# Fitting a minibinder to a hydrophobic patch with a charged rim

The chemical problem at this site was to cover exposed phenylalanine, leucine and isoleucine side chains while accommodating the acidic and basic residues around them. This mostly helical surface belonged to a type I restriction modification DNA specificity domain-containing protein from Eubacteriales, and the binder was a 64-residue minibinder. All structures and binding outcomes here were computed, and none was checked by experiment.

Target sequence: MGDLISLQSGQDFAPAEYNDQEIGVPYMTGASCIVKGETVVSRWTQIPRCYAYKGDTLLVCKGSGSGAVVRLTQEKAHIARQFMSLRANEKMTSDFCYYLTGFLSDRIKRNATGLIEGIDRGTVLNQTVFLPPLHEQKKIARFFSKLDFTITAHENMLDTLINERTGLMQRLFI

Starting binder: MKSKSDQLEELIQNGKKKEAAEVALEIFSYFKPMFPGDRGKKYFKAFAKEVGMDDYDLDDFLKR

Backbone model:
């Protein structure tokens, strides 16, 4: 992994260093910024320090959301301590980096013994990976992207059915 | 020249489940050392639902 990416660790801001008025660059605070596999921004800063850029993979490396991944869609953002960003170099596509990082986070957590508080930089950089040619990386990412769409559609349909069942059950047992 | 993804889509649309499974296994082979993780299981189950093949599970994939 270290030969394929640039890895950026995040930094937290004090409350005075960010706002909710959309002033400055997005501040990616943690796992709460990931909603249905997409970035959601609720904080901004005028003094960004730890940058991620559009197409970078954000990995939640601390807290209960550890192992979650999302692609940054904003042109740039500051990332908090809960995040690392992975920027693919010329050997790897951004989309392949996203799927690969997700699988690596699962492997790291599966291989951990005992309680683990998070995913550290060295563990990410030292992962040995299979790297296919760029044209195959694009096809693989497109394949998983189609499966992601199917998974999200099924999850939304299930949420709708649960809500309808709950409403029906309330009417039947009142 | 058709990609593996495009070949898979056509085989599914034509009801050729066995051939679709072989193409999908080629795609998953890039991730096989990592596959028994939660993401690998989730994606494999989504694929099995998409093609309607109940006998295609994680254990059969791991044997190959």
């Amino acid at each position: 992994m270290g030969d394929l990416i640039s890895l950026q660790s995040g930094q937290d801001f004090a409350p005075a260093e960010y706002n909710d008025q959309e002033i400055g660059v997005p501040y990616m605070t943690g796992a709460s910024c990931i909603v249905k596999g997409e970035t959601v921004v609720s904080r901004w800063t005028q003094i960004p320090r730890c940058y991620a850029y559009k197409g970078d993979t954000l990995l939640v490396c601390k807290g209960s959301g550890s192992g979650a991944v999302v692609r940054l869609t904003q042109e740039k953002a500051h990332i908090a301590r809960q995040f690392m960003s992975l920027r693919a170099n010329e050997k790897m596509t951004s989309d392949f980096c996203y799927y690969l990082t997700g699988f690596l986070s699962d492997r790291i957590k599966r291989n951990a013994t005992g309680l683990i508080e998070g995913i550290d930089r060295g563990t990410v950089l030292n992962q040995t990976v299979f790297l296919p040619p760029l044209h195959e990386q694009k096809k693989i990412a497109r394949f998983f992207s189609k499966l992601d769409f199917t998974i999200t559609a099924h999850e939304n349909m299930l949420d709708t059915l649960i809500n309808e069942r709950t409403g029906l059950m309330q009417r039947l047992f009142i | 020249m058709k990609s593996k993804s495009d070949q898979l889509e056509e085989l599914i649309q034509n009801g050729k489940k066995k051939e679709a499974a072989e193409v999908a296994l080629e795609i998953f082979s890039y991730f096989k050392p990592m596959f028994p993780g939660d993401r690998g299981k989730k994606y494999f189950k989504a694929f099995a639902k998409e093609v309607g093949m109940d006998d295609y599970d994680l254990d059969d994939f791991l044997k190959r």

In the starting model, binder helix 2 laid I27, F28, Y30 and F31 across the patch around target I140, F143 and F144. From binder helix 3, Y43 packed beside them and R39 paired with target D106. Each mutant was built on the working design, meaning the best one up to that point, and compared with it.

## G37S

With G37S in place, the binder was predicted to outbind the starting design. Glycine, in the loop before helix 3, had only brushed target D106 and R110. Serine supplied a hydroxyl and formed a hydrogen bond to D106, which probably explained the gain. G37S entered the working design.

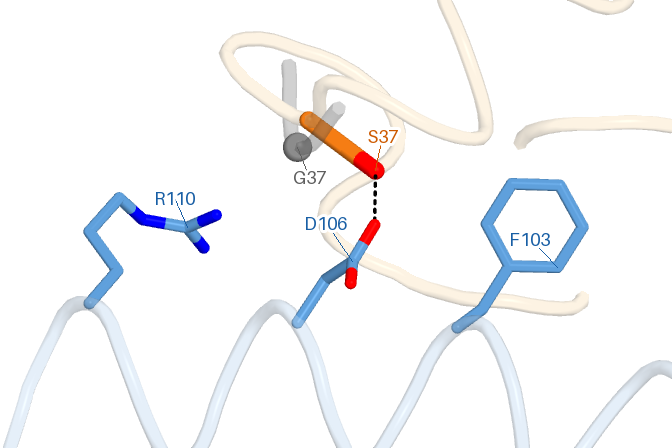
G37S near target F103, D106 and R110, with the old side chain in gray, the new one in orange and target residues in blue. In every panel, a dashed line is a polar contact in that particular model; the text counts only contacts that most of the models share.

## A24S

The predicted call on A24S was worse. Alanine in helix 2 had grazed target F143, and the mutant could not be placed reliably on the target. A hydroxyl may have been unwelcome beside that ring, and serine also tends to favor helices less than alanine.

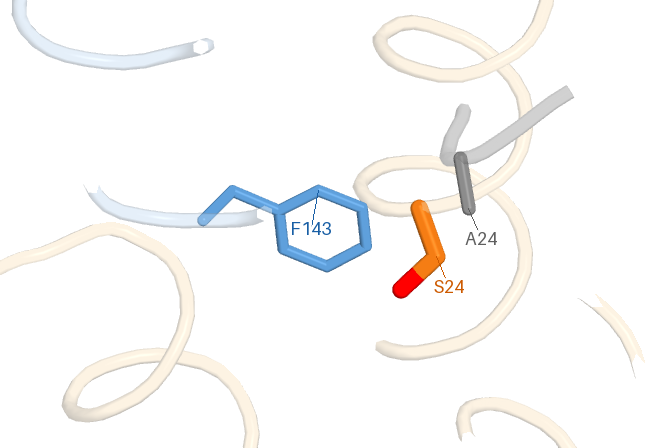
A24S beside target F143.

## I27E

The computed affinity of I27E, set against the working design, came out behind. Isoleucine in helix 2 had packed against target I140 and F143, whereas glutamate kept only F143. Binder A24 gained contact with F143, but S5 and D6 lost theirs with target K139. The likely cost was putting a carboxylate on a hydrophobic surface.

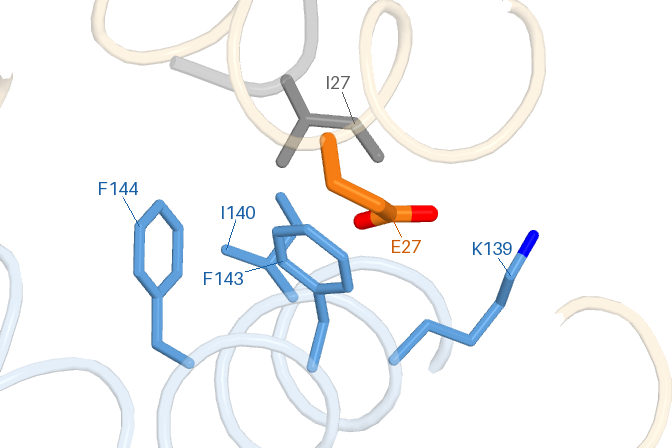
I27E with target K139, I140, F143 and F144.

## L8I+A24L

The modelled complex bearing L8I+A24L was about as tight as the working design's. Position 8 in helix 1 still touched target F143, and the larger L24 now rested on it too. However, binder I27 and F28 lost that ring, with I27 picking up target F144. The pair seemed merely to redistribute packing and was not kept.

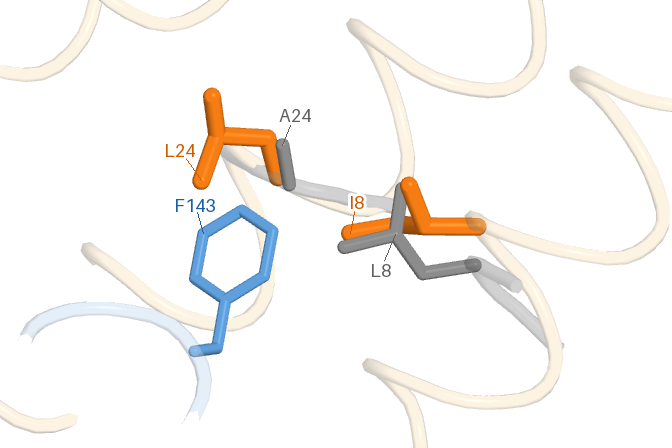
L8I+A24L around target F143.

## P36Y

Under P36Y, predicted affinity moved downward. The loop proline had made a backbone hydrogen bond to target R110, which tyrosine only skimmed. Proline's rigidity may have held the loop in a useful shape.

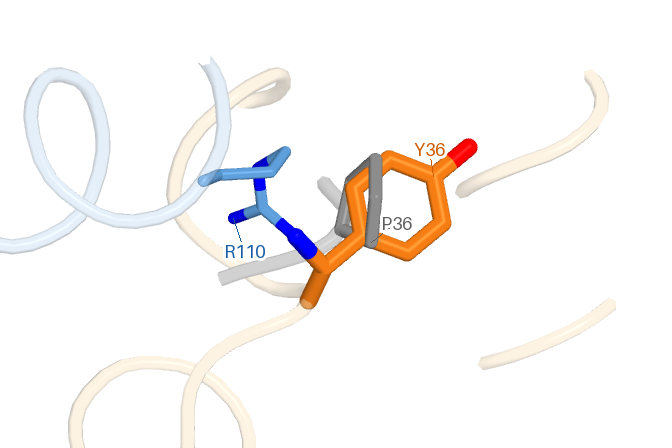
P36Y next to target R110.

## K4Y+F31L

With K4Y+F31L in place, the binder was predicted to underperform the working design, and its placement became uncertain. K4 in helix 1 had made a backbone hydrogen bond to target E136, while F31 had nestled among target F96, Y99, L100, F103, I140 and F144. Leucine plausibly underfilled that pocket, although neither mutation was tested alone.

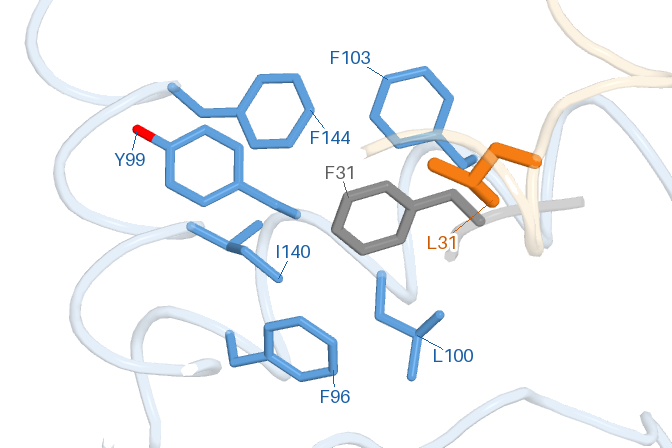
F31L among target F96, Y99, L100, F103, I140 and F144.

## A24S+R39W

For A24S+R39W, the computed call was far worse, with no dependable binding arrangement. R39 had formed a salt bridge with target D106 and hydrogen bonds to the backbone of target G67 and G102, a network tryptophan could hardly reproduce. A24S had already hurt alone, but the larger drop suggested further damage from R39W.

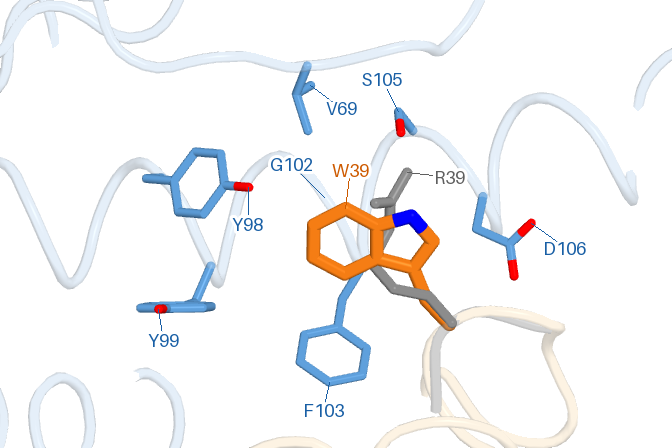
R39W with target V69, Y98, Y99, G102, F103, S105 and D106.

## F28K+R39E

The predicted affinity of F28K+R39E came out far behind, and no trustworthy complex emerged. Lysine put a charge where F28 had covered target F143 and F144, and glutamate reversed the charge facing target D106. Either mutation could have been costly.

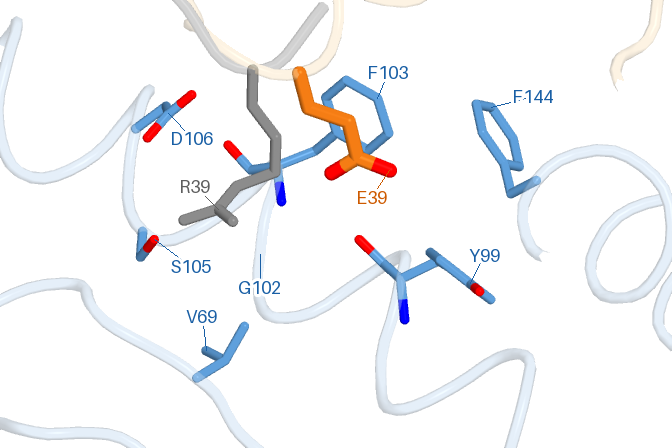
R39E laid onto the earlier design's pose, near target residues including G102, F103 and D106.

## F28A

The complex bearing F28A was predicted to be far looser, and its geometry was unresolved. This mutant isolated position 28, where a methyl group presumably could not replace the ring's packing against target F143 and F144.

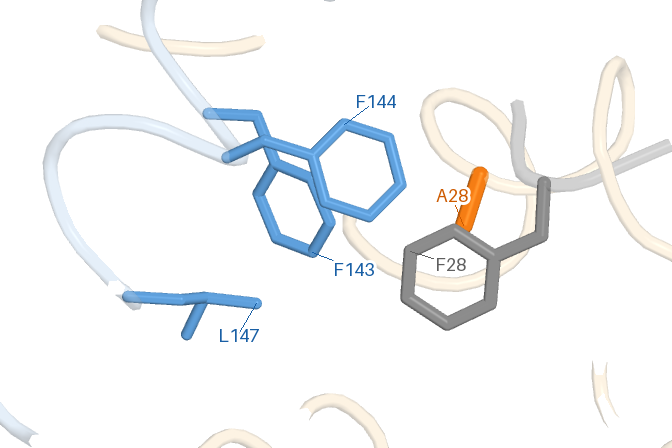
F28A facing target F143, F144 and L147.

## S5F

Under S5F, computed affinity fell. Serine in helix 1 had leaned on target K139, and phenylalanine also reached I140 and F143. Meanwhile, binder I27 lost target I140 and binder F31 lost target L100, so the new ring may have crowded out better packing by helix 2.

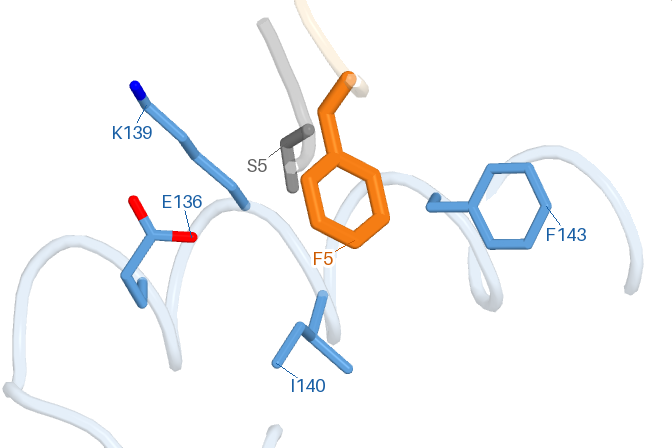
S5F with target E136, K139, I140 and F143.

## F28S

With F28S in place, the binder was expected to underperform the working design. The model was too uncertain to show new contacts, but a small polar side chain seemed a poor substitute for the ring against target F143 and F144.

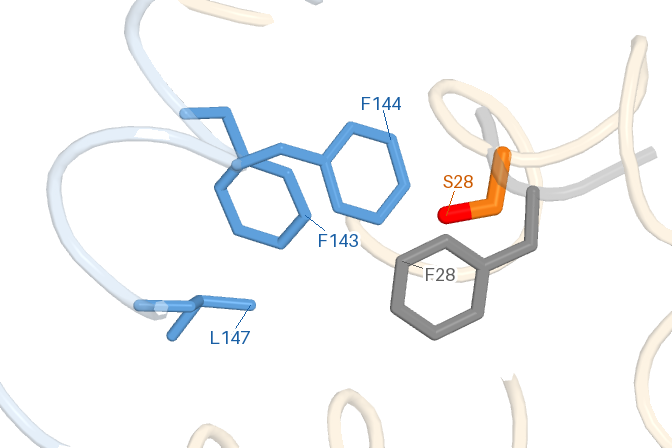
F28S facing target F143, F144 and L147.

## S5K+E9Q

The predicted verdict on S5K+E9Q was worse, without a credible docked structure. In helix 1, S5 had contacted target K139, and E9 had lightly touched target K146. Adding a positive charge and removing a negative one near these lysines may have been unfavorable, though the effects were not separated.

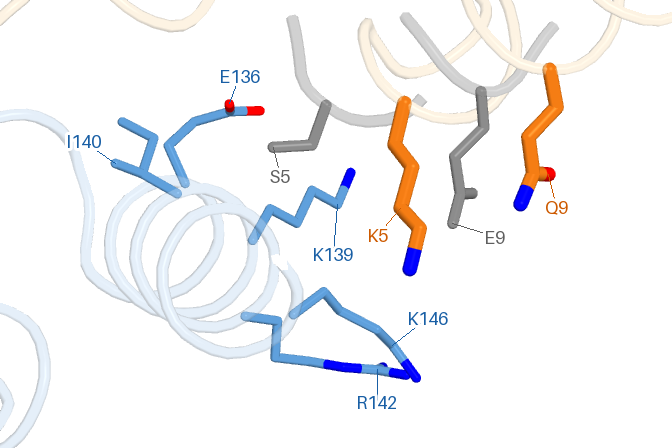
S5K+E9Q near target E136, K139, I140, R142 and K146.

## K49F

The modelled affinity of K49F came out ahead. Lysine in helix 3 had scarcely reached target H154, whereas phenylalanine settled against target T150. Binder A46 also gained packing with target L147, and binder S5 a hydrogen bond to target E136. The ring probably extended the buried surface at this edge, and K49F joined G37S in the working design.

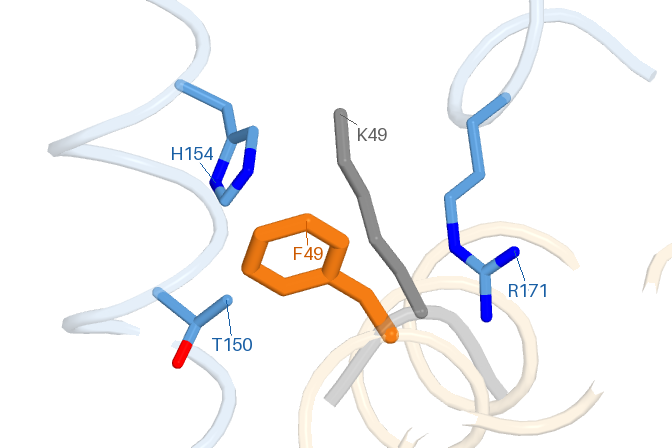
K49F with target T150, H154 and R171.

## L25K+D54E

The complex bearing L25K+D54E was computed to be far looser. Neither position 25 in helix 2 nor loop position 54 had a lasting target contact before or after. Even so, binder S3 and S5 lost their hydrogen bonds to target E136, while I27 gained target F144. Lysine might have disturbed the binder's own packing, but this pair could not establish that.

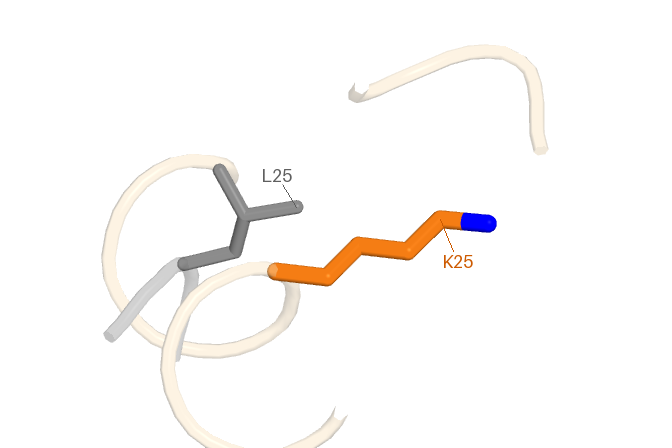
L25K, with the old binder laid onto the new pose and no target residue close enough to draw.

## D38E

Under D38E, predicted affinity declined. Both acids, at the start of helix 3, lacked a stable partner on the target, so the contacts did not explain the loss.

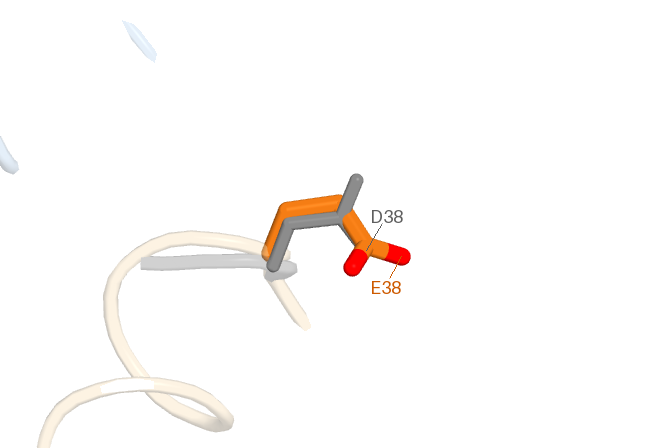
D38E, with no target residue close enough to draw.

## P36D

With P36D in place, the binder was predicted to fall far short of the working design. Proline by then only grazed target R110, while aspartate packed against it and made both a salt bridge and a backbone hydrogen bond. Those attractive contacts could not account for the result. As with P36Y, losing proline's constraint on the loop was a plausible cause.

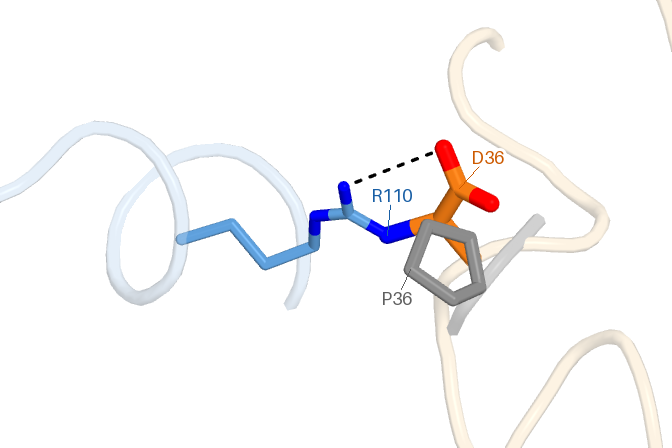
P36D next to target R110.

## S5Y+P36D

The computed call on S5Y+P36D was far worse. Tyrosine packed against target K139 and I140 but gave up serine's hydrogen bonds to E136. Binder I27 and Y30 lost target I140, and F31 lost target F96, echoing S5F. D36 held no persistent contact, although binder P33 gained a backbone hydrogen bond to target R110. Since P36D alone was already very damaging, the share due to S5Y remained unclear.

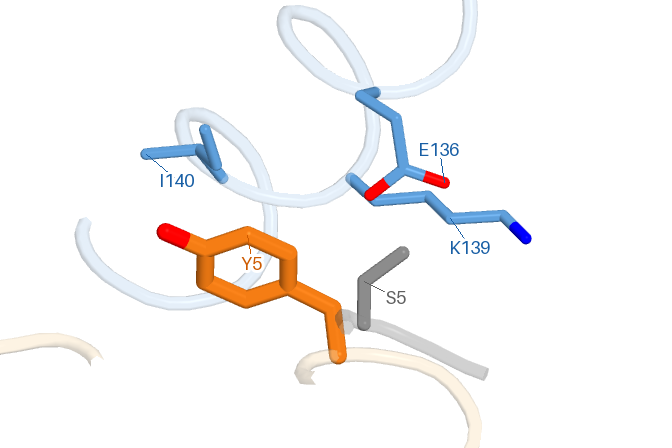
S5Y with target E136, K139 and I140.

## F49L

The predicted affinity of F49L came out far behind. Leucine still touched target T150, but binder loop residues K32 and P33 lost their contacts with target R107. A broad ring may have seated the binder better than a branched side chain, though the local contacts did not explain so large a drop.

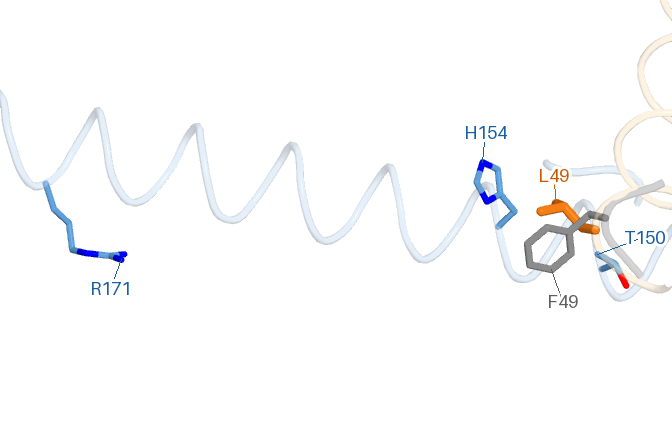
F49L with target T150, H154 and R171.

## K32G+D54E

The complex bearing K32G+D54E was predicted to be tighter. Glycine lost the backbone hydrogen bond from K32 to target R107, and position 54 still had no regular target partner. Binder P33 also lost R107, and I27 lost target F143, so contacts offered no explanation for the gain. Glycine may have relaxed the turn after helix 2, but neither mutation was isolated. Both were kept.

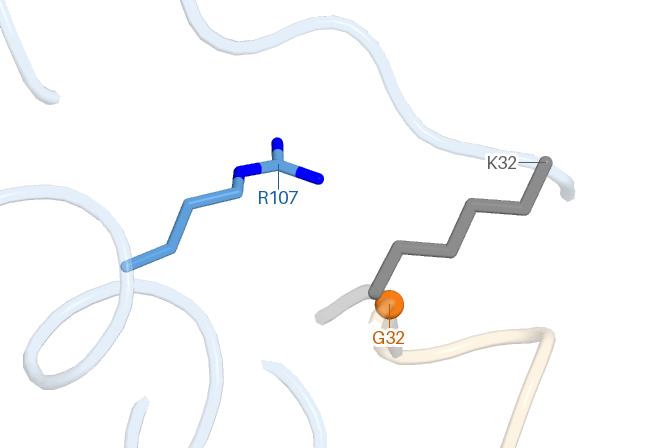
K32G near target R107.

## G37S+K49F+K32G+D54E

The best design overall carried these four mutations. It was predicted to bind far better than the starting binder, and its interface was modelled with confidence.

Final binder: MKSKSDQLEELIQNGKKKEAAEVALEIFSYFGPMFPSDRGKKYFKAFAFEVGMEDYDLDDFLKR

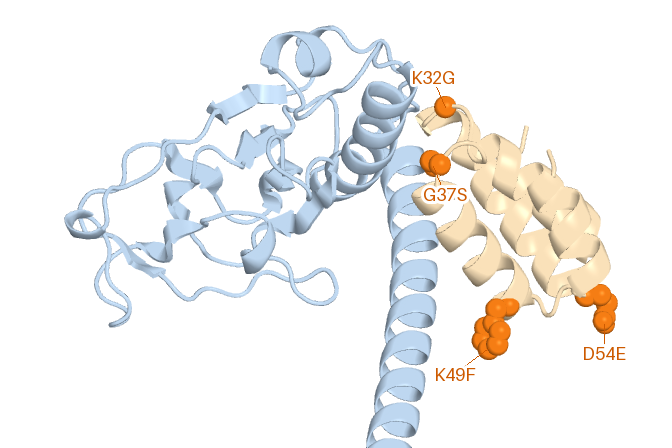
The final complex, with the target in pale blue, the binder in pale orange and side chains that differ from the start as orange spheres.

## What this target wanted from a binder

The predictions favored a hydrophobic, largely aromatic center: binder F28 on target F143 and F144, I27 on target I140, and F31 in the pocket around target L100 and F103. Binder Y30, Y43 and F47 extended that surface, with Y43 also hydrogen bonding to target D148, but these three were never mutated.

At the rim, the models favored matched polar groups. Binder R39 and S37 engaged target D106, S3 and S5 bonded to target E136, and D6 and K42 paired with target K139 and E155. They also preferred phenylalanine over lysine or leucine at binder position 49 beside target T150, proline at 36, aspartate at 38, and G32 together with E54.

The predictions argued against shrinking F28, putting charge into the hydrophobic center, adding bulk at position 5 and, on evidence from double mutants only, replacing R39. They also cautioned against judging a mutation by its new contacts alone, since extra packing or a fresh salt bridge could accompany weaker predicted binding.